# Antibody substitutions against UPF0102 protein DS2_07338

Target, UPF0102 protein DS2_07338 from Gammaproteobacteria: MNKRQIGEQYEQAAENLLSKQGINCIARNFNCKMGEIDLICRDQNCFVFVEVRFRQQNSYGSAAATVSYAKQRKVQKAAMFFLKQQGLNIHHTEMRFDVVSFDFDVSQPNWIKSAF

Starting antibody Fv, with heavy (HC) and light (LC) chains each numbered sequentially: VH: DVQLQESGPSLVKPSQTLSLTCSVTGDSITNDQWSWIRKFPGNRLEYMGYVEDDFPPHYNPSLKSRISITRDTSKNQYYLDLNSVTTEDTATYYCANLDLEYWGQGTLVTVSA VL: DIVLTQSPATLSVTPGNSVSLSCRASQSVDELLHWYQQKSHESPRLLIKYADELESGIPSRFRGRGRGTRFRLSINSVETEDFGMYFCQQDKKLPFTFGGGTKLEIK

Backbone model:
Amino acid sequence: MNKRQIGEQYEQAAENLLSKQGINCIARNFNCKMGEIDLICRDQNCFVFVEVRFRQQNSYGSAAATVSYAKQRKVQKAAMFFLKQQGLNIHHTEMRFDVVSFDFDVSQPNWIKSAF
Amino acid sequence: DVQLQESGPSLVKPSQTLSLTCSVTGDSITNDQWSWIRKFPGNRLEYMGYVEDDFPPHYNPSLKSRISITRDTSKNQYYLDLNSVTTEDTATYYCANLDLEYWGQGTLVTVSA
Amino acid sequence: DIVLTQSPATLSVTPGNSVSLSCRASQSVDELLHWYQQKSHESPRLLIKYADELESGIPSRFRGRGRGTRFRLSINSVETEDFGMYFCQQDKKLPFTFGGGTKLEIK
Repeated sequence: MNKRQIGEQYEQAAENLLSKQGINCIARNFNCKMGEIDLICRDQNCFVFVEVRFRQQNSYGSAAATVSYAKQRKVQKAAMFFLKQQGLNIHHTEMRFDVVSFDFDVSQPNWIKSAF
Repeated sequence: DVQLQESGPSLVKPSQTLSLTCSVTGDSITNDQWSWIRKFPGNRLEYMGYVEDDFPPHYNPSLKSRISITRDTSKNQYYLDLNSVTTEDTATYYCANLDLEYWGQGTLVTVSA
Repeated sequence: DIVLTQSPATLSVTPGNSVSLSCRASQSVDELLHWYQQKSHESPRLLIKYADELESGIPSRFRGRGRGTRFRLSINSVETEDFGMYFCQQDKKLPFTFGGGTKLEIK
């Protein structure tokens, strides 16, 4: 399984996890010149932008600490671009940024709400 | 490929403003965030701050009252202004993106009377 | 600010031998610790991102490891082009900070 296929497997697992909590994902792999977002979801009136992280051999176990400052900025800017495309005023739109990380395989998720 | 090139004076007098330009080619500066870093004699590196579209720049608190980072999208350039320099500001100055993956070649600025 | 302490300050090595460089953070940076090489009159070159991810085009003799506060860069069978300065850098928290460097020099 190549790197892209592995990533799609983890993104699917993250989407399934969120769906069980009533959070409906409306887009995957949104890409723009300012960055990319792994999953875009809705929790009622709130947009949930999700960074999906995975490590196959991970004795370190941390989810929240794996997103660098530079990556956070790129995801945040891509989210603002997405919302503007939807015709939404970013100052009046509820949103948050979550991380879903996996330690060994798709069966061991860690979901950090409002991770950044 | 993205390339960055610093330009500006190599000698600045104490109490003056150090002003540098970074010229970016191979991509639009609206597509990334852009940093200034400096390397002092003795190999100490200091992150100075960055600029991006649509938001105020972010500055290292150690420089906050003296530093300004601005951009000109039409020229695909961004700038460093460092006010009230002293001999302690003598360093090699680099432009880079926020990921610190792309670096300019650096320009030595000496602050001397 | 997060302080990164590199040791030793200087490593003298005969080409063909292996070395290990240390970087210690004053607080956890998780895996957000990166390694740069800088040769004389050149800009820094990214070698390893996220503690252990080798950048494209970097020889496999370079290897990173660590998490939290303790990190190492290993170079197996040092080659003559490897001599120069090595810096660790964290990007967990602004301002980004760099270690004081390790100079790798010929013995």

Every structure and binding outcome here comes from computation rather than experiment.

## Variant 1

Is the HC Q33L, LC Y50L variant expected to keep, gain or lose binding?

Prediction: Likely to gain binding. HC Q33 only grazes target R73, K74 and K77, whereas leucine packs against target M34 and R73, plausibly suiting their nonpolar portions. LC position 50 trades faint contacts with target T66 and S68 for faint ones with R53 and R55, and HC L98 leaves target Y69. Both substitutions carry forward into the reference, the best design so far.

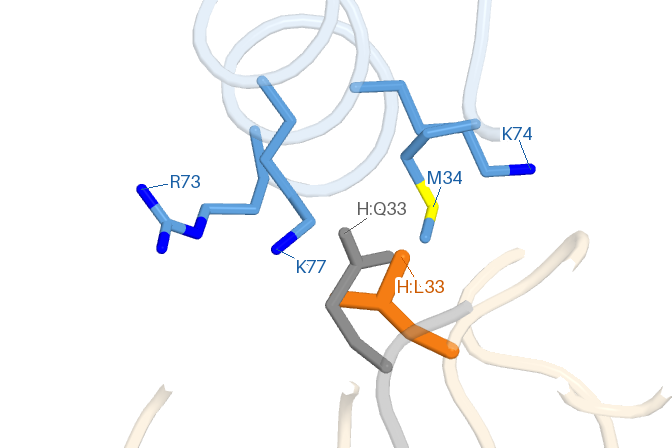
HC Q33L beside target M34, R73, K74 and K77, with the old side chain gray, the new one orange and target residues blue. Throughout, dashed lines are the polar contacts of just the one model drawn; the description keeps to bonds found in a majority of the models.

## Variant 2

Would HC E52D with HC E101K make a stronger or weaker binder?

Prediction: Neither; it is comparable to the reference, which stays. The shorter HC D52 keeps the salt bridge to target K77 but loses the one to R73. New contacts may compensate: HC Y50 and F55 engage target R73, and HC D54 pairs with target K77, though HC D53 loses its backbone bond there. HC position 101 makes no lasting contact with either charge.

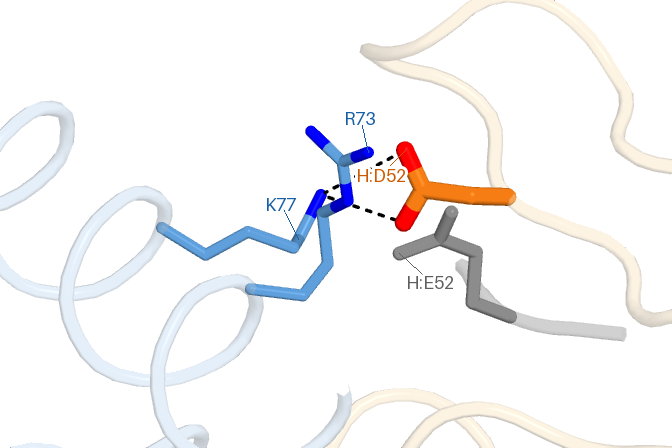
HC E52D beside target R73 and K77.

## Variant 3

Does the HC L98G, LC Y50L-to-arginine (L50R) variant gain or lose affinity?

Prediction: It loses much affinity, and the complex cannot be modelled reliably. Glycine removes the CDR-H3 side chain resting on target A70, while arginine brings positive charge near target R53 and R55. Either could be responsible.

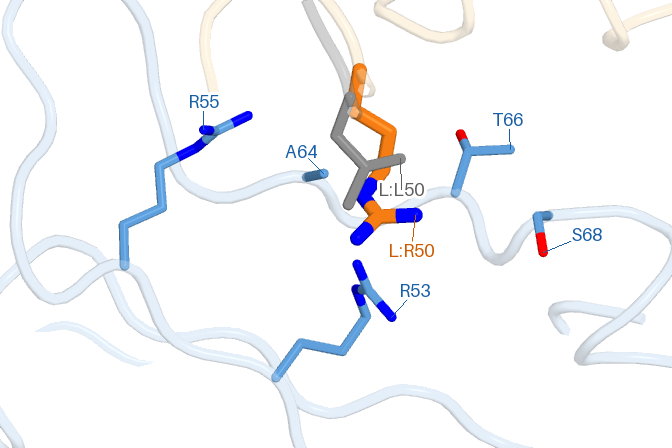
LC L50R beside target R53, R55, A64, T66 and S68.

## Variant 4

Should HC E52I with HC L98F keep, gain or lose binding?

Prediction: Likely to lose binding heavily, with no dependable bound arrangement. Isoleucine cannot replace the salt bridges from HC E52 to target R73 and K77, and phenylalanine may crowd target A70.

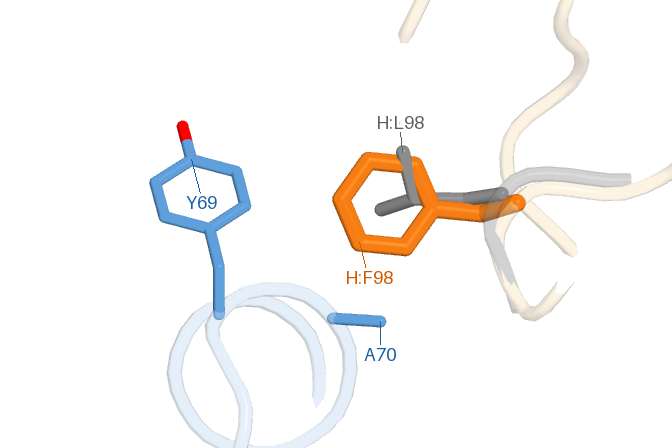
HC L98F laid onto the reference pose, beside target Y69 and A70.

## Variant 5

If HC L98M and LC D52S were made, would binding be stronger or weaker?

Prediction: Weaker. Methionine keeps contact with target A70 and adds Y69. LC S52 lies against target Y60 but gives up the aspartate's salt bridge to target R55, a loss that may outweigh the added packing.

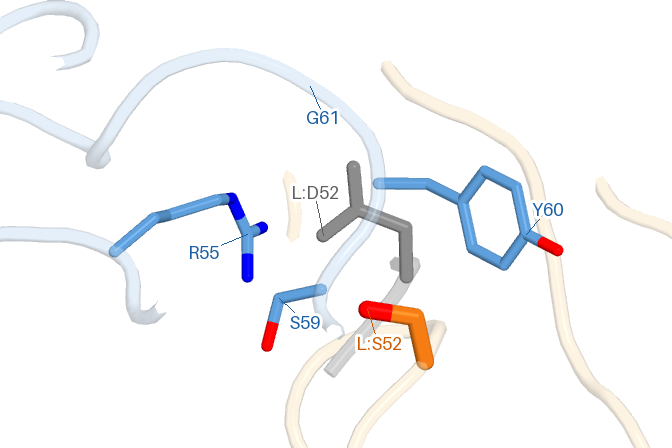
LC D52S beside target R55, S59, Y60 and G61.

## Variant 6

Does affinity rise or fall with HC T30S and LC F96W?

Prediction: It falls. HC position 30 still just brushes target M34. Tryptophan packs against target Y69 as phenylalanine does, but the backbone hydrogen bond between LC D91 and that tyrosine disappears, suggesting that the larger ring disturbs the CDR-L3 fit.

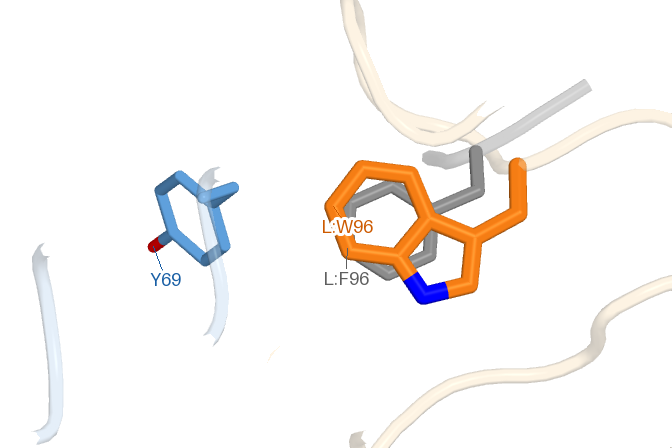
LC F96W beside target Y69.

## Variant 7

Is the LC E53L, LC F96W variant likely to keep, gain or lose binding?

Prediction: Likely to lose a great deal. LC position 53 has no persistent contact before or after, and LC W96 still meets target Y69, so the contacts do not explain the drop. Tryptophan is a suspect because variant 6 shares it.

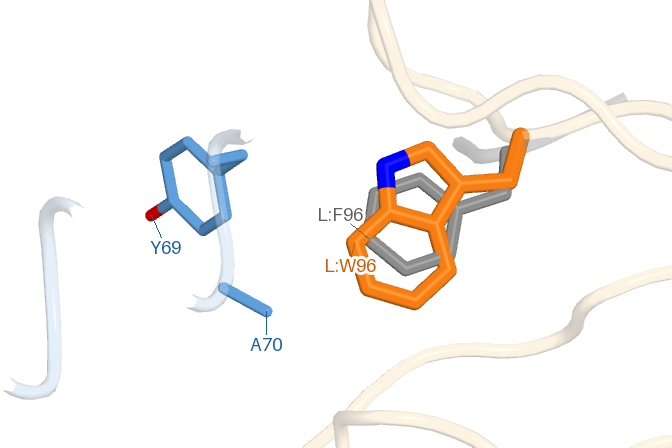
LC F96W beside target Y69 and A70.

## Variant 8

Would you call the LC D91F, LC L94Y variant a stronger or weaker binder?

Prediction: Far weaker, and its placement is uncertain. In the reference, LC D91 bonds backbone to backbone with target Y69, while LC L94 packs against it. Two added aromatic rings may overfill this space.

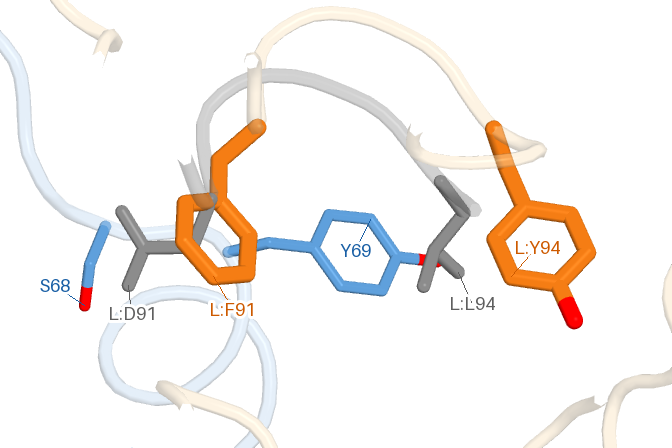
LC D91F and LC L94Y beside target S68 and Y69.

## Variant 9

Do LC L32F and LC F96S raise or lower affinity?

Prediction: They lower it sharply, leaving no trustworthy model of the complex. Serine removes a ring that supports target Y69, and phenylalanine may fit poorly where LC L32 meets target loop residues T66 and S68.

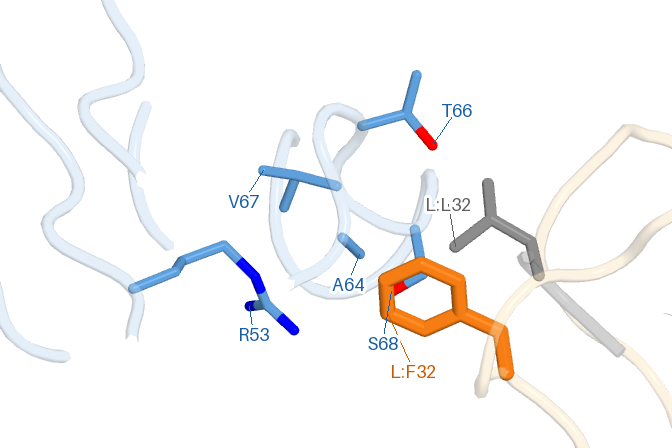
LC L32F beside target R53, A64, T66, V67 and S68.

## Variant 10

With HC E52D and LC L94W, is binding kept, gained or lost?

Prediction: Likely lost, by a wide margin, with the binding geometry unresolved. HC E52D is tolerated in variant 2, so suspicion leans toward the bulky tryptophan replacing leucine against target Y69.

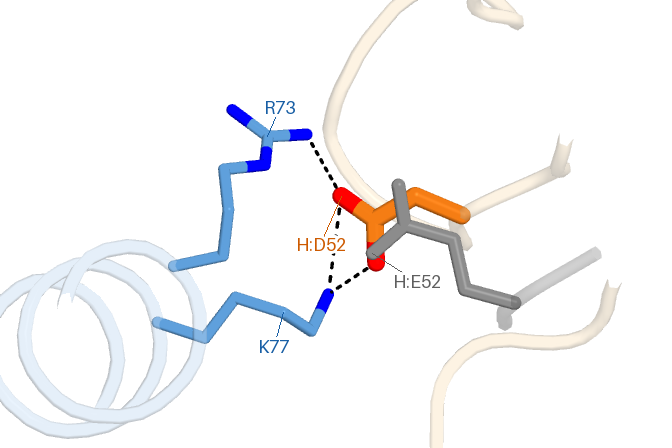
HC E52D beside target R73 and K77.

## Variant 11

Would HC E52D with HC F55I give a stronger or weaker binder?

Prediction: Far stronger. HC F55 packs only against target M80, whereas isoleucine lies along the target helix, meeting R73, Q76, K77 and M80. Its branched shape probably nestles among their long side chains better than a flat ring.

HC D52 gives up the salt bridge to target R73 but keeps that to K77. This lysine also gains packing from HC L33 and switches its backbone hydrogen-bond partner from HC D53 to T30, while HC D54 reaches target I90. Comparison with variant 2 points toward isoleucine, though neither substitution is tested alone. Both enter the new reference.

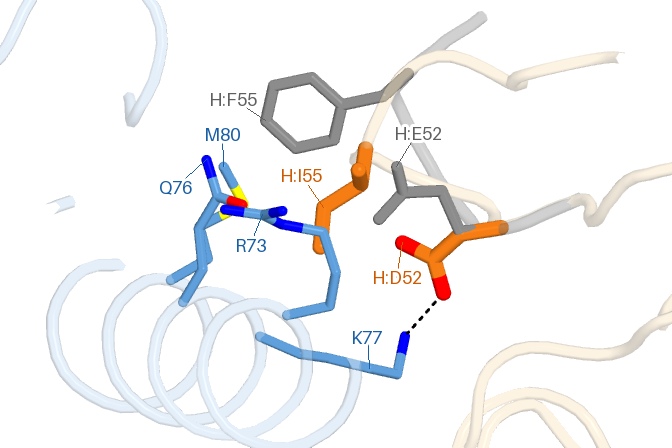
HC F55I and HC E52D beside target R73, Q76, K77 and M80, with the old binder laid onto the new pose.

## Variant 12

Is the HC L33Q, HC Y50F variant expected to keep, gain or lose binding?

Prediction: Likely to lose binding severely; no convincing complex emerges. Glutamine puts a polar group where leucine packs against target R73 and K77, and phenylalanine lacks the hydroxyl for hydrogen bonding to target Y69. Their effects cannot be separated.

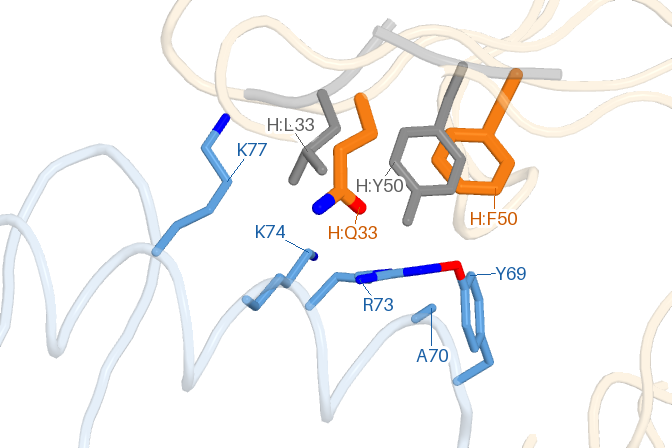
HC L33Q and HC Y50F beside target Y69, A70, R73, K74 and K77.

## Variant 13

If HC L33V and LC K92G were made, would binding strengthen or weaken?

Prediction: It weakens greatly, and the antibody cannot be placed with confidence. Valine may be too short to reach target R73 and K77. LC K92 only skims target Y69, but glycine could loosen CDR-L3.

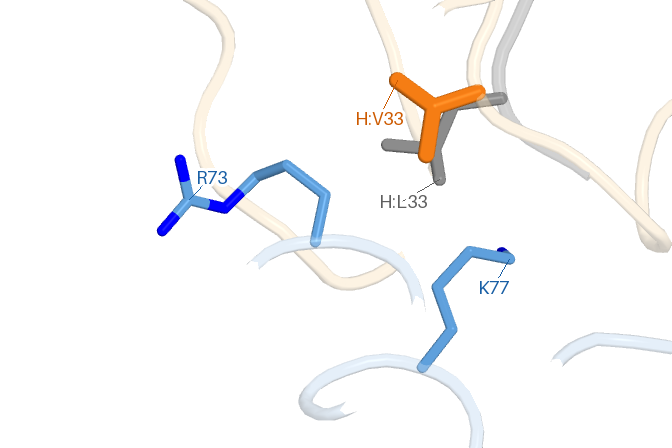
HC L33V beside target R73 and K77.

## Variant 14

Does the HC D99S, LC L32F variant gain or lose affinity?

Prediction: It loses affinity. Serine forfeits the salt bridge to target K74 and merely grazes A70. LC F32 adds contact with target V67, apparently too little compensation: LC D91 also loses packing with target S68 and a hydrogen bond to the A70 backbone, and HC I55 leaves target Q76.

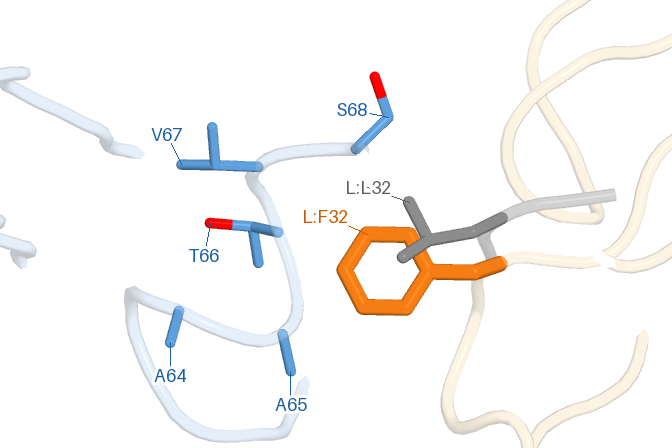
LC L32F beside target A64, A65, T66, V67 and S68.

## Variant 15

Should HC L33E with LC K92V keep, gain or lose binding?

Prediction: Likely to lose much of it, with no reliable bound structure. Glutamate might seem suited to target R73 and K77, but this position appears to need leucine's nonpolar packing. Valine near target Y69 may share the blame.

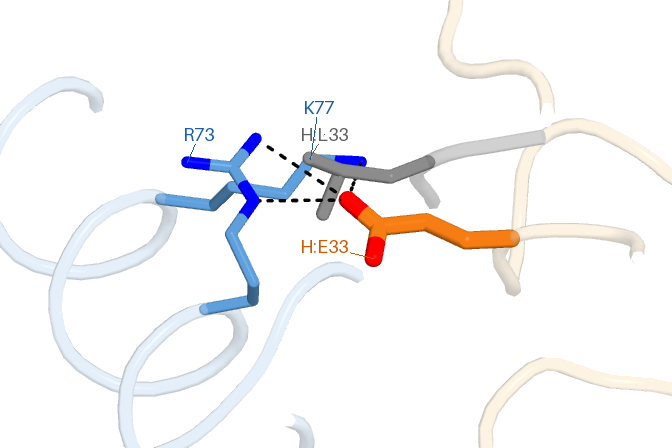
HC L33E beside target R73 and K77.

## Variant 16

Would HC I55Q with HC H58Y make a stronger or weaker binder?

Prediction: Far weaker. Polar glutamine reduces isoleucine's helix packing to a glancing contact with target R73, and HC position 58 loses its light touch on target Y69. The antibody shifts, breaking the HC T30 bond to target K77 and the HC D54 contact with target I90. New salt bridges, from HC D52 to target R73 and HC D54 to target K77, seem unable to replace the packing.

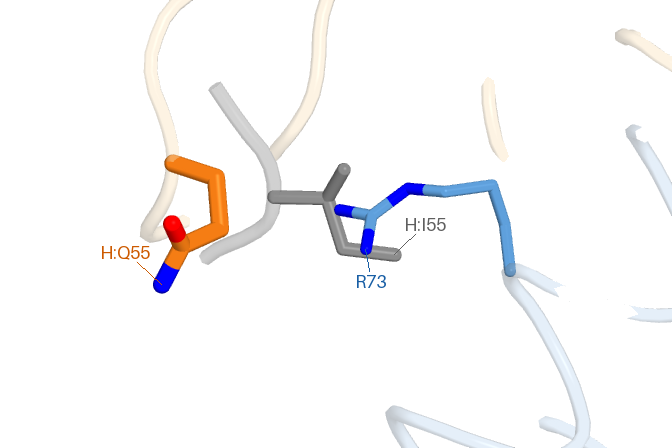
HC I55Q beside target R73, with the old binder laid onto the new pose.

## What this target wants

The best design is variant 11, carrying HC Q33L, E52D and F55I with LC Y50L. It is predicted to bind far better than the start.

Final sequence: VH: DVQLQESGPSLVKPSQTLSLTCSVTGDSITNDLWSWIRKFPGNRLEYMGYVDDDIPPHYNPSLKSRISITRDTSKNQYYLDLNSVTTEDTATYYCANLDLEYWGQGTLVTVSA VL: DIVLTQSPATLSVTPGNSVSLSCRASQSVDELLHWYQQKSHESPRLLIKLADELESGIPSRFRGRGRGTRFRLSINSVETEDFGMYFCQQDKKLPFTFGGGTKLEIK

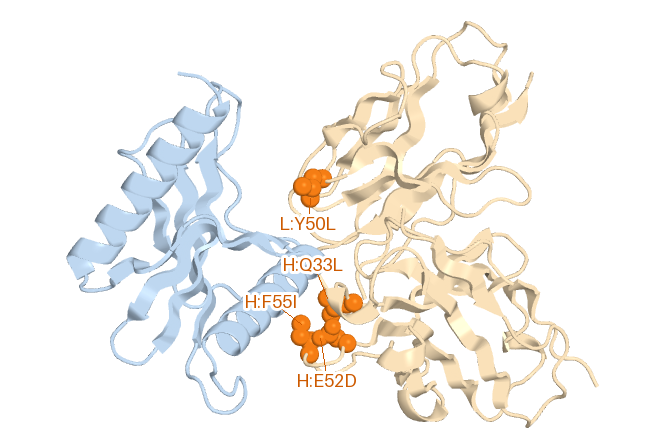
The final complex, with the target pale blue, the binder pale orange and side chains that differ from the start as orange spheres.

Along the target helix from R73 to M80, the predictions favor aliphatic packing from HC L33 and I55. Around these, acidic HC D52, D54 and D99 pair with target K77, K84 and K74, respectively. Target Y69 is held by hydrogen bonds from HC Y50 and LC D91 and packing from LC L94 and F96. Nearby, HC L98 covers target A70 and R73, and LC L32 covers target T66 and S68.

Because substitutions come in pairs, individual preferences remain inferences. The predictions favor keeping the salt bridges while avoiding larger aromatics around target S68 to A70, polar residues at HC 33 or 55, and smaller side chains at HC 33, HC 98 or LC 96.